# Mutating a nanobody against a Cardiobacterium endonuclease domain-containing protein

Target, the endonuclease domain-containing protein from Cardiobacterium: MRTRRNEKLQDYAQTLRHNMTDTERCLWQKIRGGQRGNIKFRRQYVIGNYIADFAAPEIHLIIELDGGQHAERQFYDQQRSLFLQSQGYRVLRFWNHDVLQRTDAVLAEILKYCAI

Starting nanobody (numbered sequentially, like the target): QVQLVESGGGLAKPGGSLRLSCVATGTIIRNYFLGWYRQAPGKDRELVAEINNNRKPRYADSVKGRFTISRDDAKNAVYLQMSDLKSEDTAVYYCNIQPGTITFGSRGKGNYWGQGTRVTVSS

The predicted pose of the binder on its target:
């Protein structure tokens, strides 16, 4: 059952990779291909029971995009964040409007965590 | 109000050891990433070591194998064991706690710094 559930999650992640939002497209075009510090980012990255919007596993960094969801997501977001952190990941969250309207500032924030 | 209080700095000889301690009050550190940074005169503050809430550490290359970061969530504390000290380790060392999840535009909410403790390594 766990193996079959993971296969379904991988299938769903593949579907999400084919259906990029405008915000995902905007950010992906700026971080793909190692163009930010030679760091390899992946989209719709499966980890445990979750799919992260973007991940750089080499540096344990996850990027999450948010469309302004509300209180119902706070419990899910808390549990998601605790799990991701328990796996050693730092999670950066950006509002969609910031990615689209303040793209250079978003990229500068991401770059802060690409070096050590 | 959140406060971080460092201790354990001082003078050491090359090859010596020091143990830095940082105790947090006003918050519970369990879900924070904990770090030690340092700033030498005329240089920018740099990350020395960080430990996440799953106890996974990471280190600057210049201190790997010599320094060990640890955390004690029950005592609300983070430590830096420094061994094989070198003159280039001379700096003010700062304790830091940060949320493992950072929301852009939150202006460092949940990001706290100590006052610093001086470490001097000289013959």
């Amino acid at each position: 059952m766990r193996t079959r559930r993971n296969e379904k999650l991988q299938d769903y992640a593949q579907t999400l990779r084919h259906n990029m939002t405008d915000t995902e497209r905007c950010l992906w075009q700026k971080i793909r291909g190692g163009q930010r510090g030679n760091i390899k980012f992946r989209r719709q990255y499966v980890i445990g029971n979750y799919i992260a919007d973007f991940a750089a596993p080499e540096i344990h960094l996850i990027i999450e995009l948010d469309g302004g969801q509300h209180a119902e997501r706070q419990f899910y977001d808390q549990q998601r964040s605790l799990f991701l952190q328990s796996q050693g990941y730092r999670v950066l969250r950006f509002w969609n409007h910031d990615v689209l309207q303040r793209t250079d500032a978003v990229l500068a924030e991401i770059l802060k965590y690409c070096a050590i | 109000q959140v406060q971080l209080v460092e201790s354990g700095g001082g003078l050491a000889k090359p090859g010596g050891s020091l143990r830095l301690s940082c105790v947090a009050t006003g918050t519970i550190i369990r879900n924070y990433f904990l770090g030690w940074y340092r700033q030498a005169p005329g240089k920018d503050r740099e990350l020395v070591a960080e430990i996440n809430n799953n106890r996974k550490p990471r280190y600057a290359d210049s201190v790997k194998g010599r320094f060990t970061i640890s955390r004690d969530d029950a005592k609300n504390a983070v430590y830096l064991q420094m061994s094989d000290l070198k003159s280039e380790d001379t700096a003010v060392y700062y304790c830091n706690i940060q949320p493992g999840t950072i929301t852009f535009g939150s202006r460092g909410k949940g990001n706290y710094w100590g006052q610093g403790t001086r470490v001097t390594v000289s013959s």

All structures and binding changes here were computed, and none was checked by experiment.

1. In the F104N variant, predicted recognition of the target was far poorer than in the starting design. In the binder's CDR3, Phe104 had made a backbone hydrogen bond with target Arg93 and rested against Phe94, Asp98, Arg102, Ala105, Val106 and Glu109. Asparagine gave no reliable pose, probably because a small amide could not cover that partly hydrophobic patch.

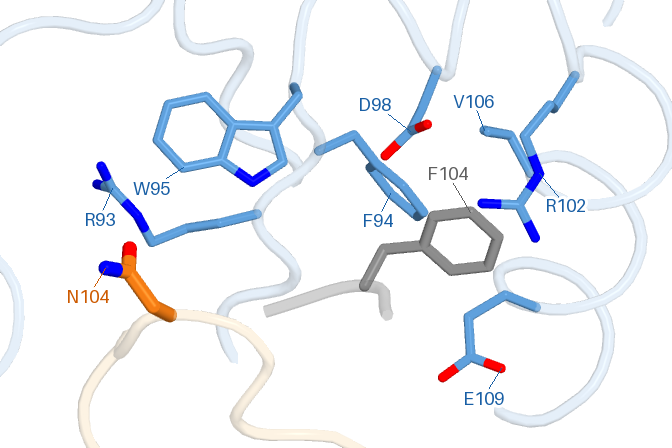
F104N overlaid on the earlier pose, with the old side chain gray, the new one orange, and target residues including Phe94 and Val106 blue. Throughout, dashed lines are the polar contacts of just the one model drawn; the text counts only contacts that most of the models share.

2. The F33N design was predicted to associate far less readily than the current lead, still the starting sequence. Phe33 in CDR1 had lain against target Gln85 and Arg90, and without it the binder could not be placed confidently. A flat ring likely supported those long side chains better than a short polar group.

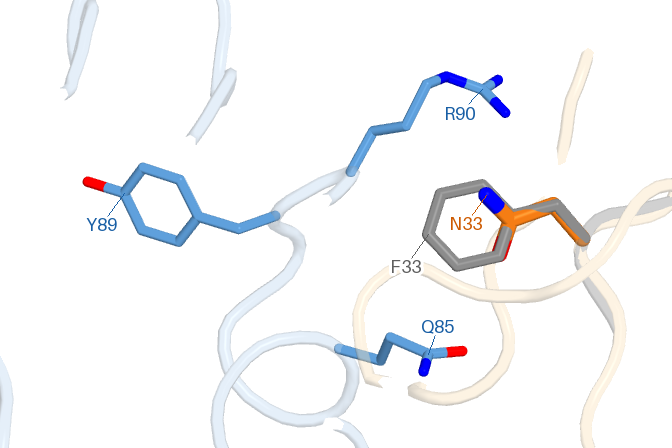
F33N overlaid on the earlier pose, near target Gln85, Tyr89 and Arg90.

3. With E50G/F104Y in place, modelled engagement was far worse. Glycine removed the salt bridge from CDR2 Glu50 to target Arg90, while tyrosine added a hydroxyl to the ring that had touched target Phe94. No trustworthy pose emerged, and this design alone could not separate the two effects.

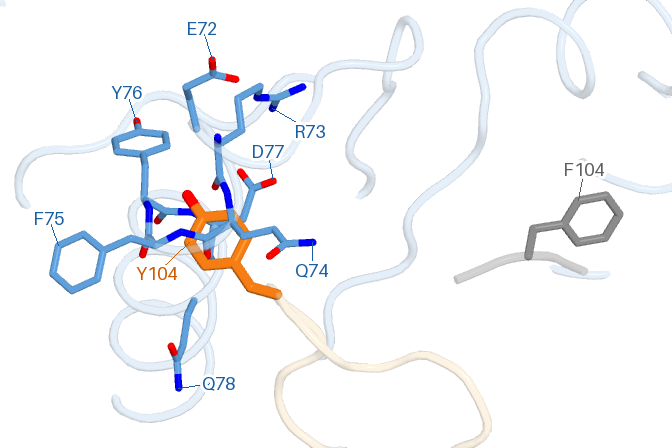
F104Y in the double mutant, overlaid on the earlier pose, with target Glu72 through Gln78.

4. Next came R58T, which sharply lowered predicted affinity. Arg58 in CDR2 had touched target Ile116 while sitting near the like-charged target Arg90. Threonine removed that potential repulsion yet left no convincing pose, suggesting that arginine's reach was worth more than its charge cost.

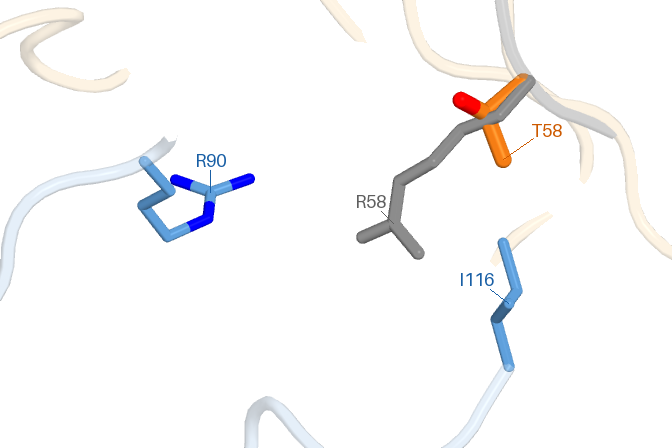
R58T overlaid on the earlier pose, beside target Arg90 and Ile116.

5. T101Q gave a binder expected to be on par with the current lead. This CDR3 residue traded a hydrogen bond to target Gln85 for one to Ser81, staying against Val91 and Arg93. The exchange looked about even, and the mutation was not kept.

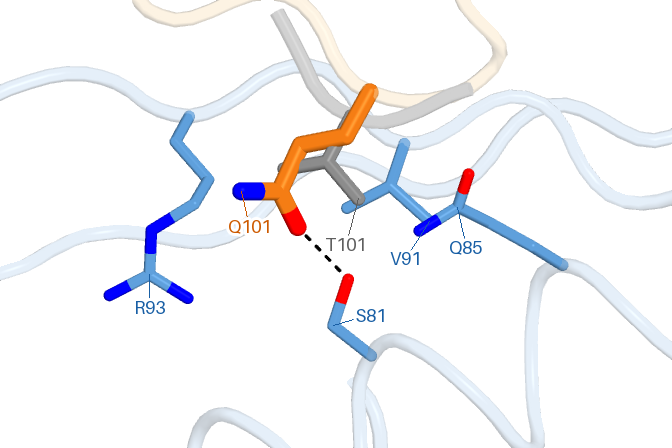
T101Q with target Ser81, Gln85, Val91 and Arg93.

6. F104Y alone left the computed interaction essentially undisturbed. Tyrosine kept the backbone bond to target Arg93 and contact with Phe94, Asp98 and Glu109, but lost Arg102, Ala105 and Val106. Binder Thr103 also settled against target Arg93. The lead stayed unchanged, but this tolerance pointed to the missing Glu50 salt bridge as the likelier problem in design 3.

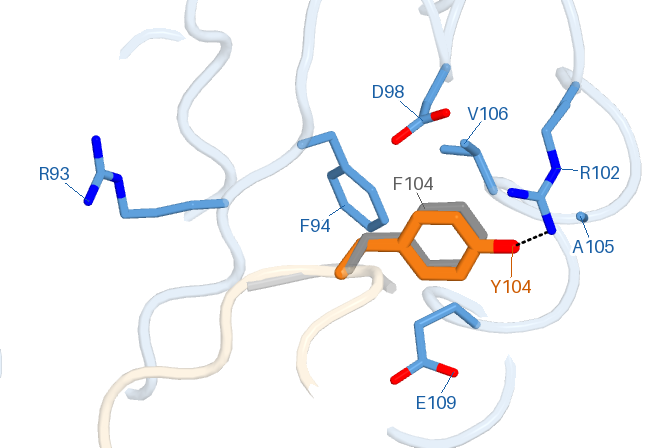
F104Y among target Arg93, Phe94, Asp98 and Glu109.

7. In the E50F/I102L variant, predicted recognition was far poorer, with no dependable pose. Phenylalanine could not replace the salt bridge to target Arg90. Leucine reshaped CDR3 Ile102, which had paired through its backbone with target Val91 and Arg93 and leaned on Leu92 and Tyr113. Losing the charge was again a plausible cause, though neither mutation was isolated.

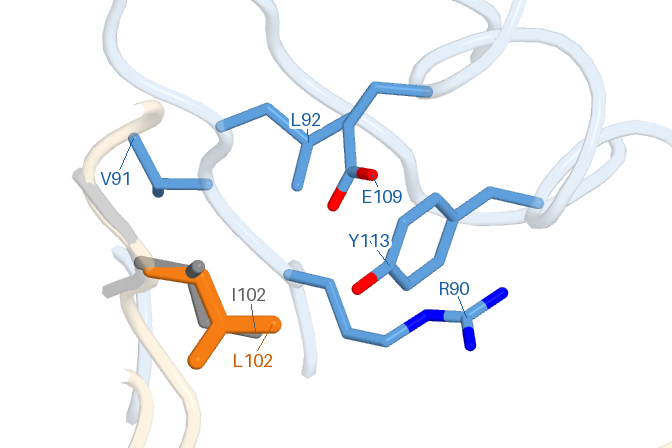
I102L near target Val91, Leu92 and Tyr113.

8. The T101K/F104R design was modelled as associating far less readily, and its placement was uncertain. Both original binder residues had contacted target Arg93, so two new positive charges may have been repelled there. Losing the ring against target Phe94 or the hydrogen bond to Gln85 could also have contributed.

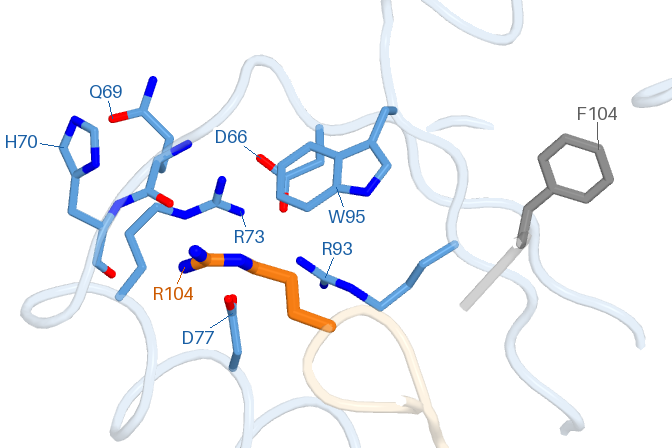
F104R overlaid on the earlier pose, with target Asp66, Arg93 and Trp95.

9. With F104S in place, predicted engagement was far worse, again without a credible pose. Serine was presumably too small to cover the target surface around Phe94 and Val106. As with asparagine, a short polar side chain seemed a poor substitute for the ring.

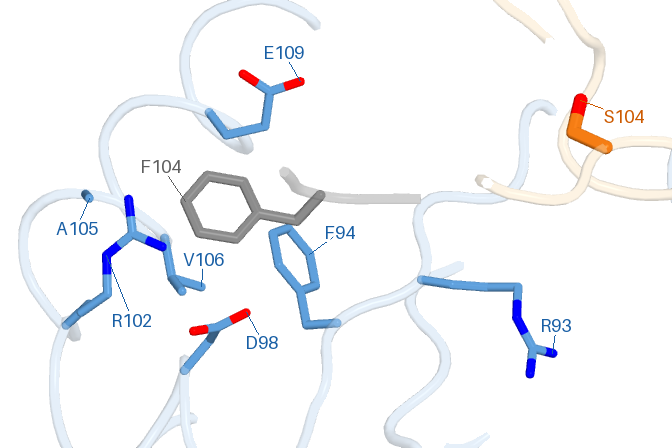
F104S overlaid on the earlier pose, facing target Arg93, Phe94 and Val106.

10. Then came N54R/F104H, which left predicted affinity about level. In CDR2, Asn54 had only grazed target Ser86 and Gln87, whereas arginine lay against both and Gly88. Histidine kept the backbone bond to target Arg93, touched Phe94 and Trp95, and hydrogen-bonded to Asp66, but left the Asp98 to Glu109 stretch. Binder Arg107 gained a salt bridge to target Glu109 and a hydrogen bond to Tyr113, while approaching the like-charged Lys112. The pair was not adopted.

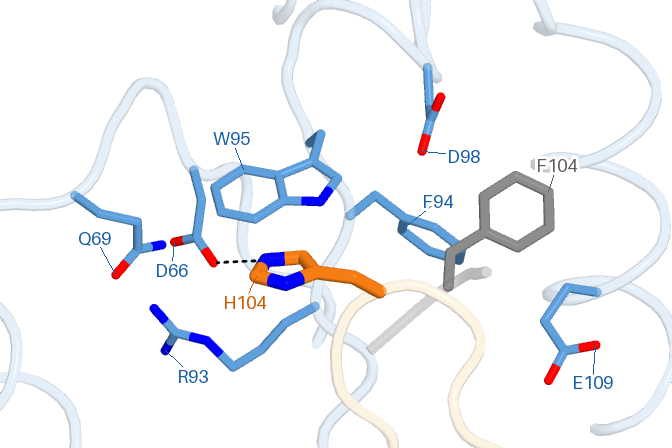
F104H with target Asp66, Arg93, Phe94 and Trp95.

11. N54R alone gave a binder expected to beat the current lead. Arginine reached target Ser86, Gln87 and Gly88 and hydrogen-bonded to the Ser86 backbone, although binder Phe104 lost touch with target Arg102. The longer side chain apparently closed a gap at the helix end, and F104H had probably offset that benefit in design 10. N54R was carried forward.

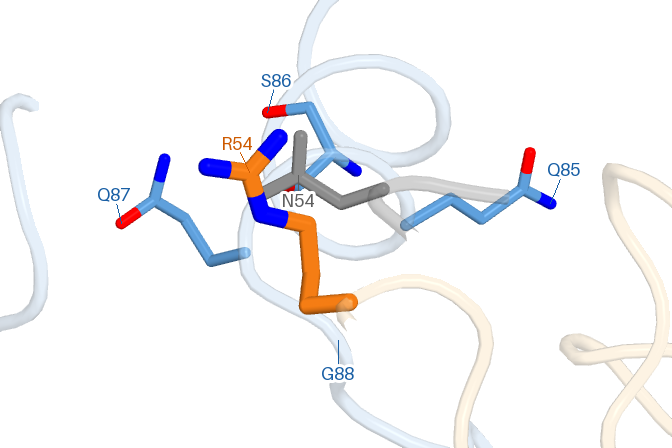
N54R beside target Gln85 through Gly88.

12. G105S reinforced the computed interaction and joined the lead. Gly105 in CDR3 had made no lasting contact, and serine only brushed target Trp95. Elsewhere, binder Arg107 gained packing and a salt bridge with target Glu109, and binder Arg58 met target Ile59. The benefit may have been indirect, with serine restricting a flexible loop.

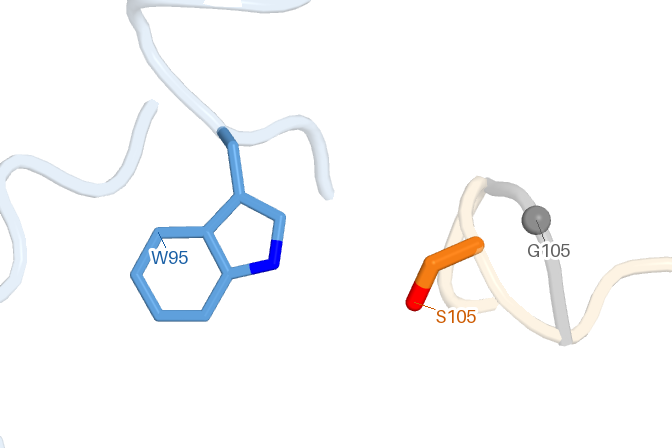
G105S next to target Trp95.

13. In the I102L/R107L variant, predicted recognition was poorer. Binder Leu102 kept both backbone bonds and contact with target Leu92 but lost Tyr113. Leu107, also in CDR3, still touched target Glu109 but could not form the salt bridge. Either loss might have outweighed a new hydrogen bond from binder Lys56 to target His60.

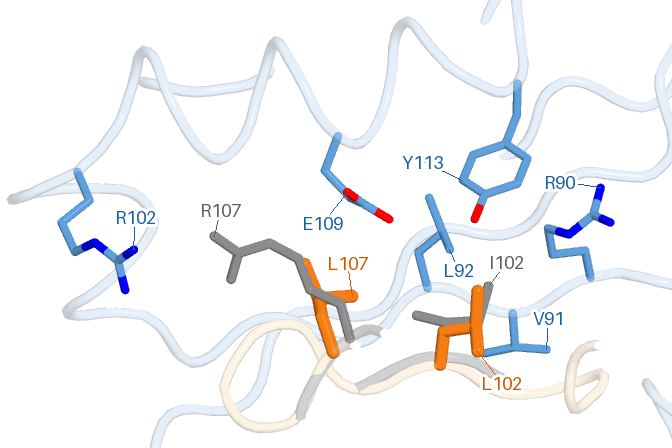
I102L/R107L with target Leu92, Glu109 and Tyr113.

14. The R58W design was predicted to associate far less readily than the current lead. Binder Arg58 had touched target Ile59 and Ile116 and hydrogen-bonded to the Tyr113 backbone, while tryptophan retained only Ile116. Together with R58T, this suggested a need for a long, flexible hydrogen-bond donor that bulk alone could not meet.

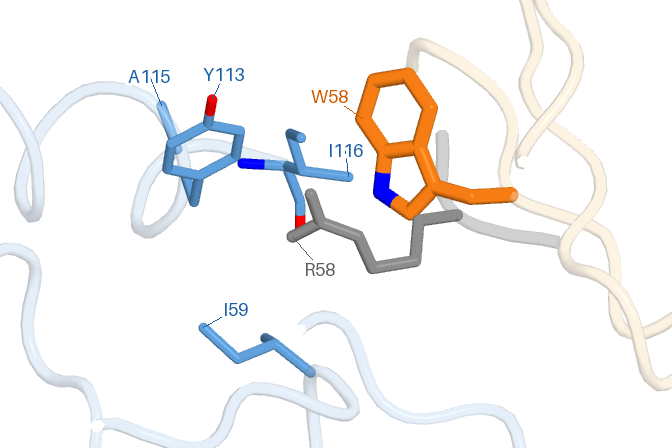
R58W among target Ile59, Tyr113, Ala115 and Ile116.

15. With P99S/R107P in place, modelled engagement was worse. In CDR3, Pro99 had lacked stable contacts, and serine merely skimmed target Gln85 and Arg90. Proline at 107 gave up the salt bridge to target Glu109. Binder Ser105 gained a hydrogen bond to target Asp98, but binder Arg58 and Ile102 lost target Ile59 and Tyr113, respectively. The missing bridge was again a suspect, as was an altered loop shape.

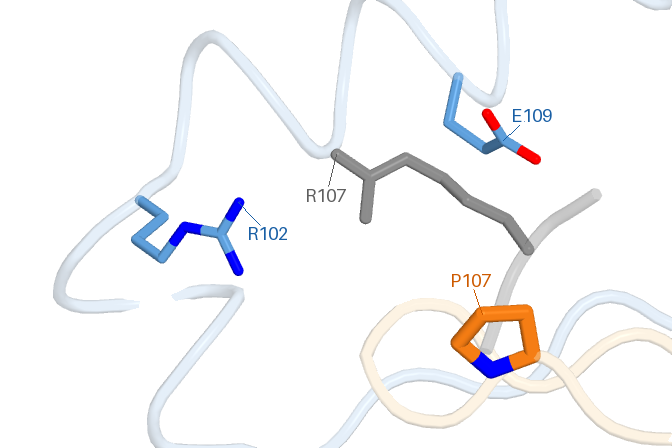
R107P near target Arg102 and Glu109.

16. Next came T101I/F104P, which raised predicted affinity. Isoleucine exchanged threonine's contacts, including its hydrogen bond, for packing along the target helix at Ser81, Leu82 and Gln85. Proline, lacking a backbone NH, lost the bond to target Arg93 but nestled against Arg93, Phe94 and Trp95. Binder Arg107 now bonded to the target Arg93 backbone and touched Phe94, possibly compensating. Both mutations were kept, their separate contributions unknown.

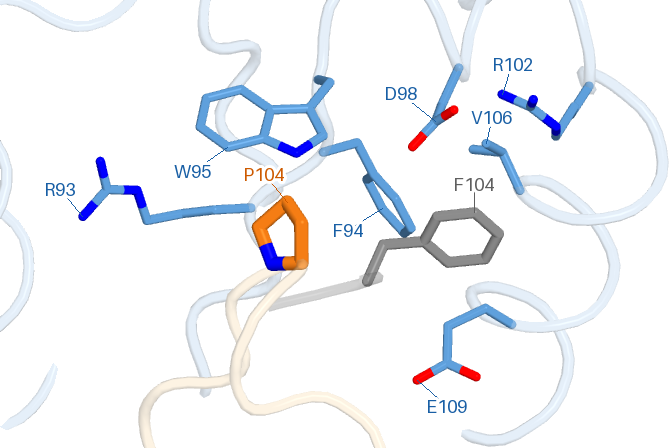
F104P with target Arg93, Phe94 and Trp95.

17. Q98S/G100T strengthened the computed interaction, and both were retained. In CDR3, Ser98 preserved glutamine's hydrogen bond to target Arg90, while Thr100 kept the backbone pairing with target Val91 and added a bond to Gln85. Binder Pro99 gained a backbone bond to target Arg90. Binder Asn31 went from bonding with target Gln85 to resting against it, and binder Phe33 replaced Lys56 against target His60. The richer polar network plausibly helped, though neither mutation was tried alone.

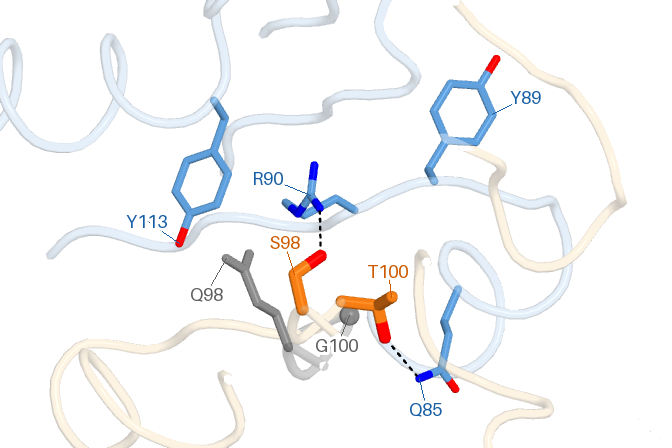
Q98S/G100T near target Gln85, Tyr89 and Arg90.

The best design overall was N54R/Q98S/G100T/T101I/F104P/G105S, predicted to bind far better than the start, with a confidently modelled interface: QVQLVESGGGLAKPGGSLRLSCVATGTIIRNYFLGWYRQAPGKDRELVAEINNRRKPRYADSVKGRFTISRDDAKNAVYLQMSDLKSEDTAVYYCNISPTIITPSSRGKGNYWGQGTRVTVSS

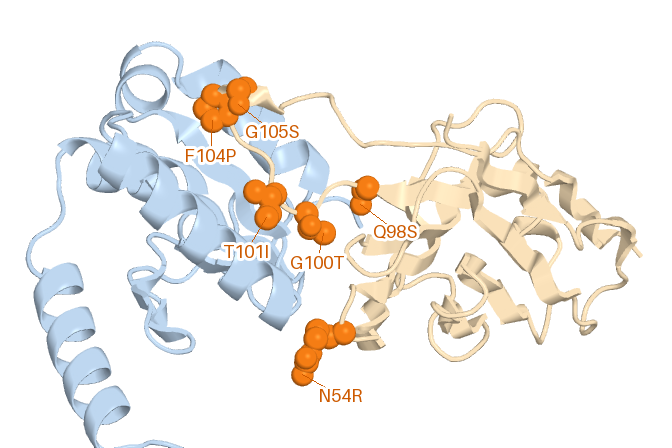
The final complex, with the target pale blue, the binder pale orange and the mutated side chains as orange spheres.

Against this target, the predictions favored a CDR3 backbone paired with the target strand at Val91 and Arg93, with binder Ile102 against target Leu92 and Tyr113. Around target Arg90, they favored an aromatic at binder position 33, an acid at 50 and a hydrogen-bonding side chain at 98. Arginine suited binder positions 54 and 58, and apparently 107, opposite target Glu109. Serine improved on glycine at 105, while Thr100 and Ile101 suited the target helix, though only as parts of paired mutations.

Binder position 104 accommodated rings against target Phe94, including proline alongside T101I. The predictions disfavored small polar replacements at 33 or 104, threonine or tryptophan at 58, positive charges at 101 and 104 together, and every combination that removed Glu50 or Arg107.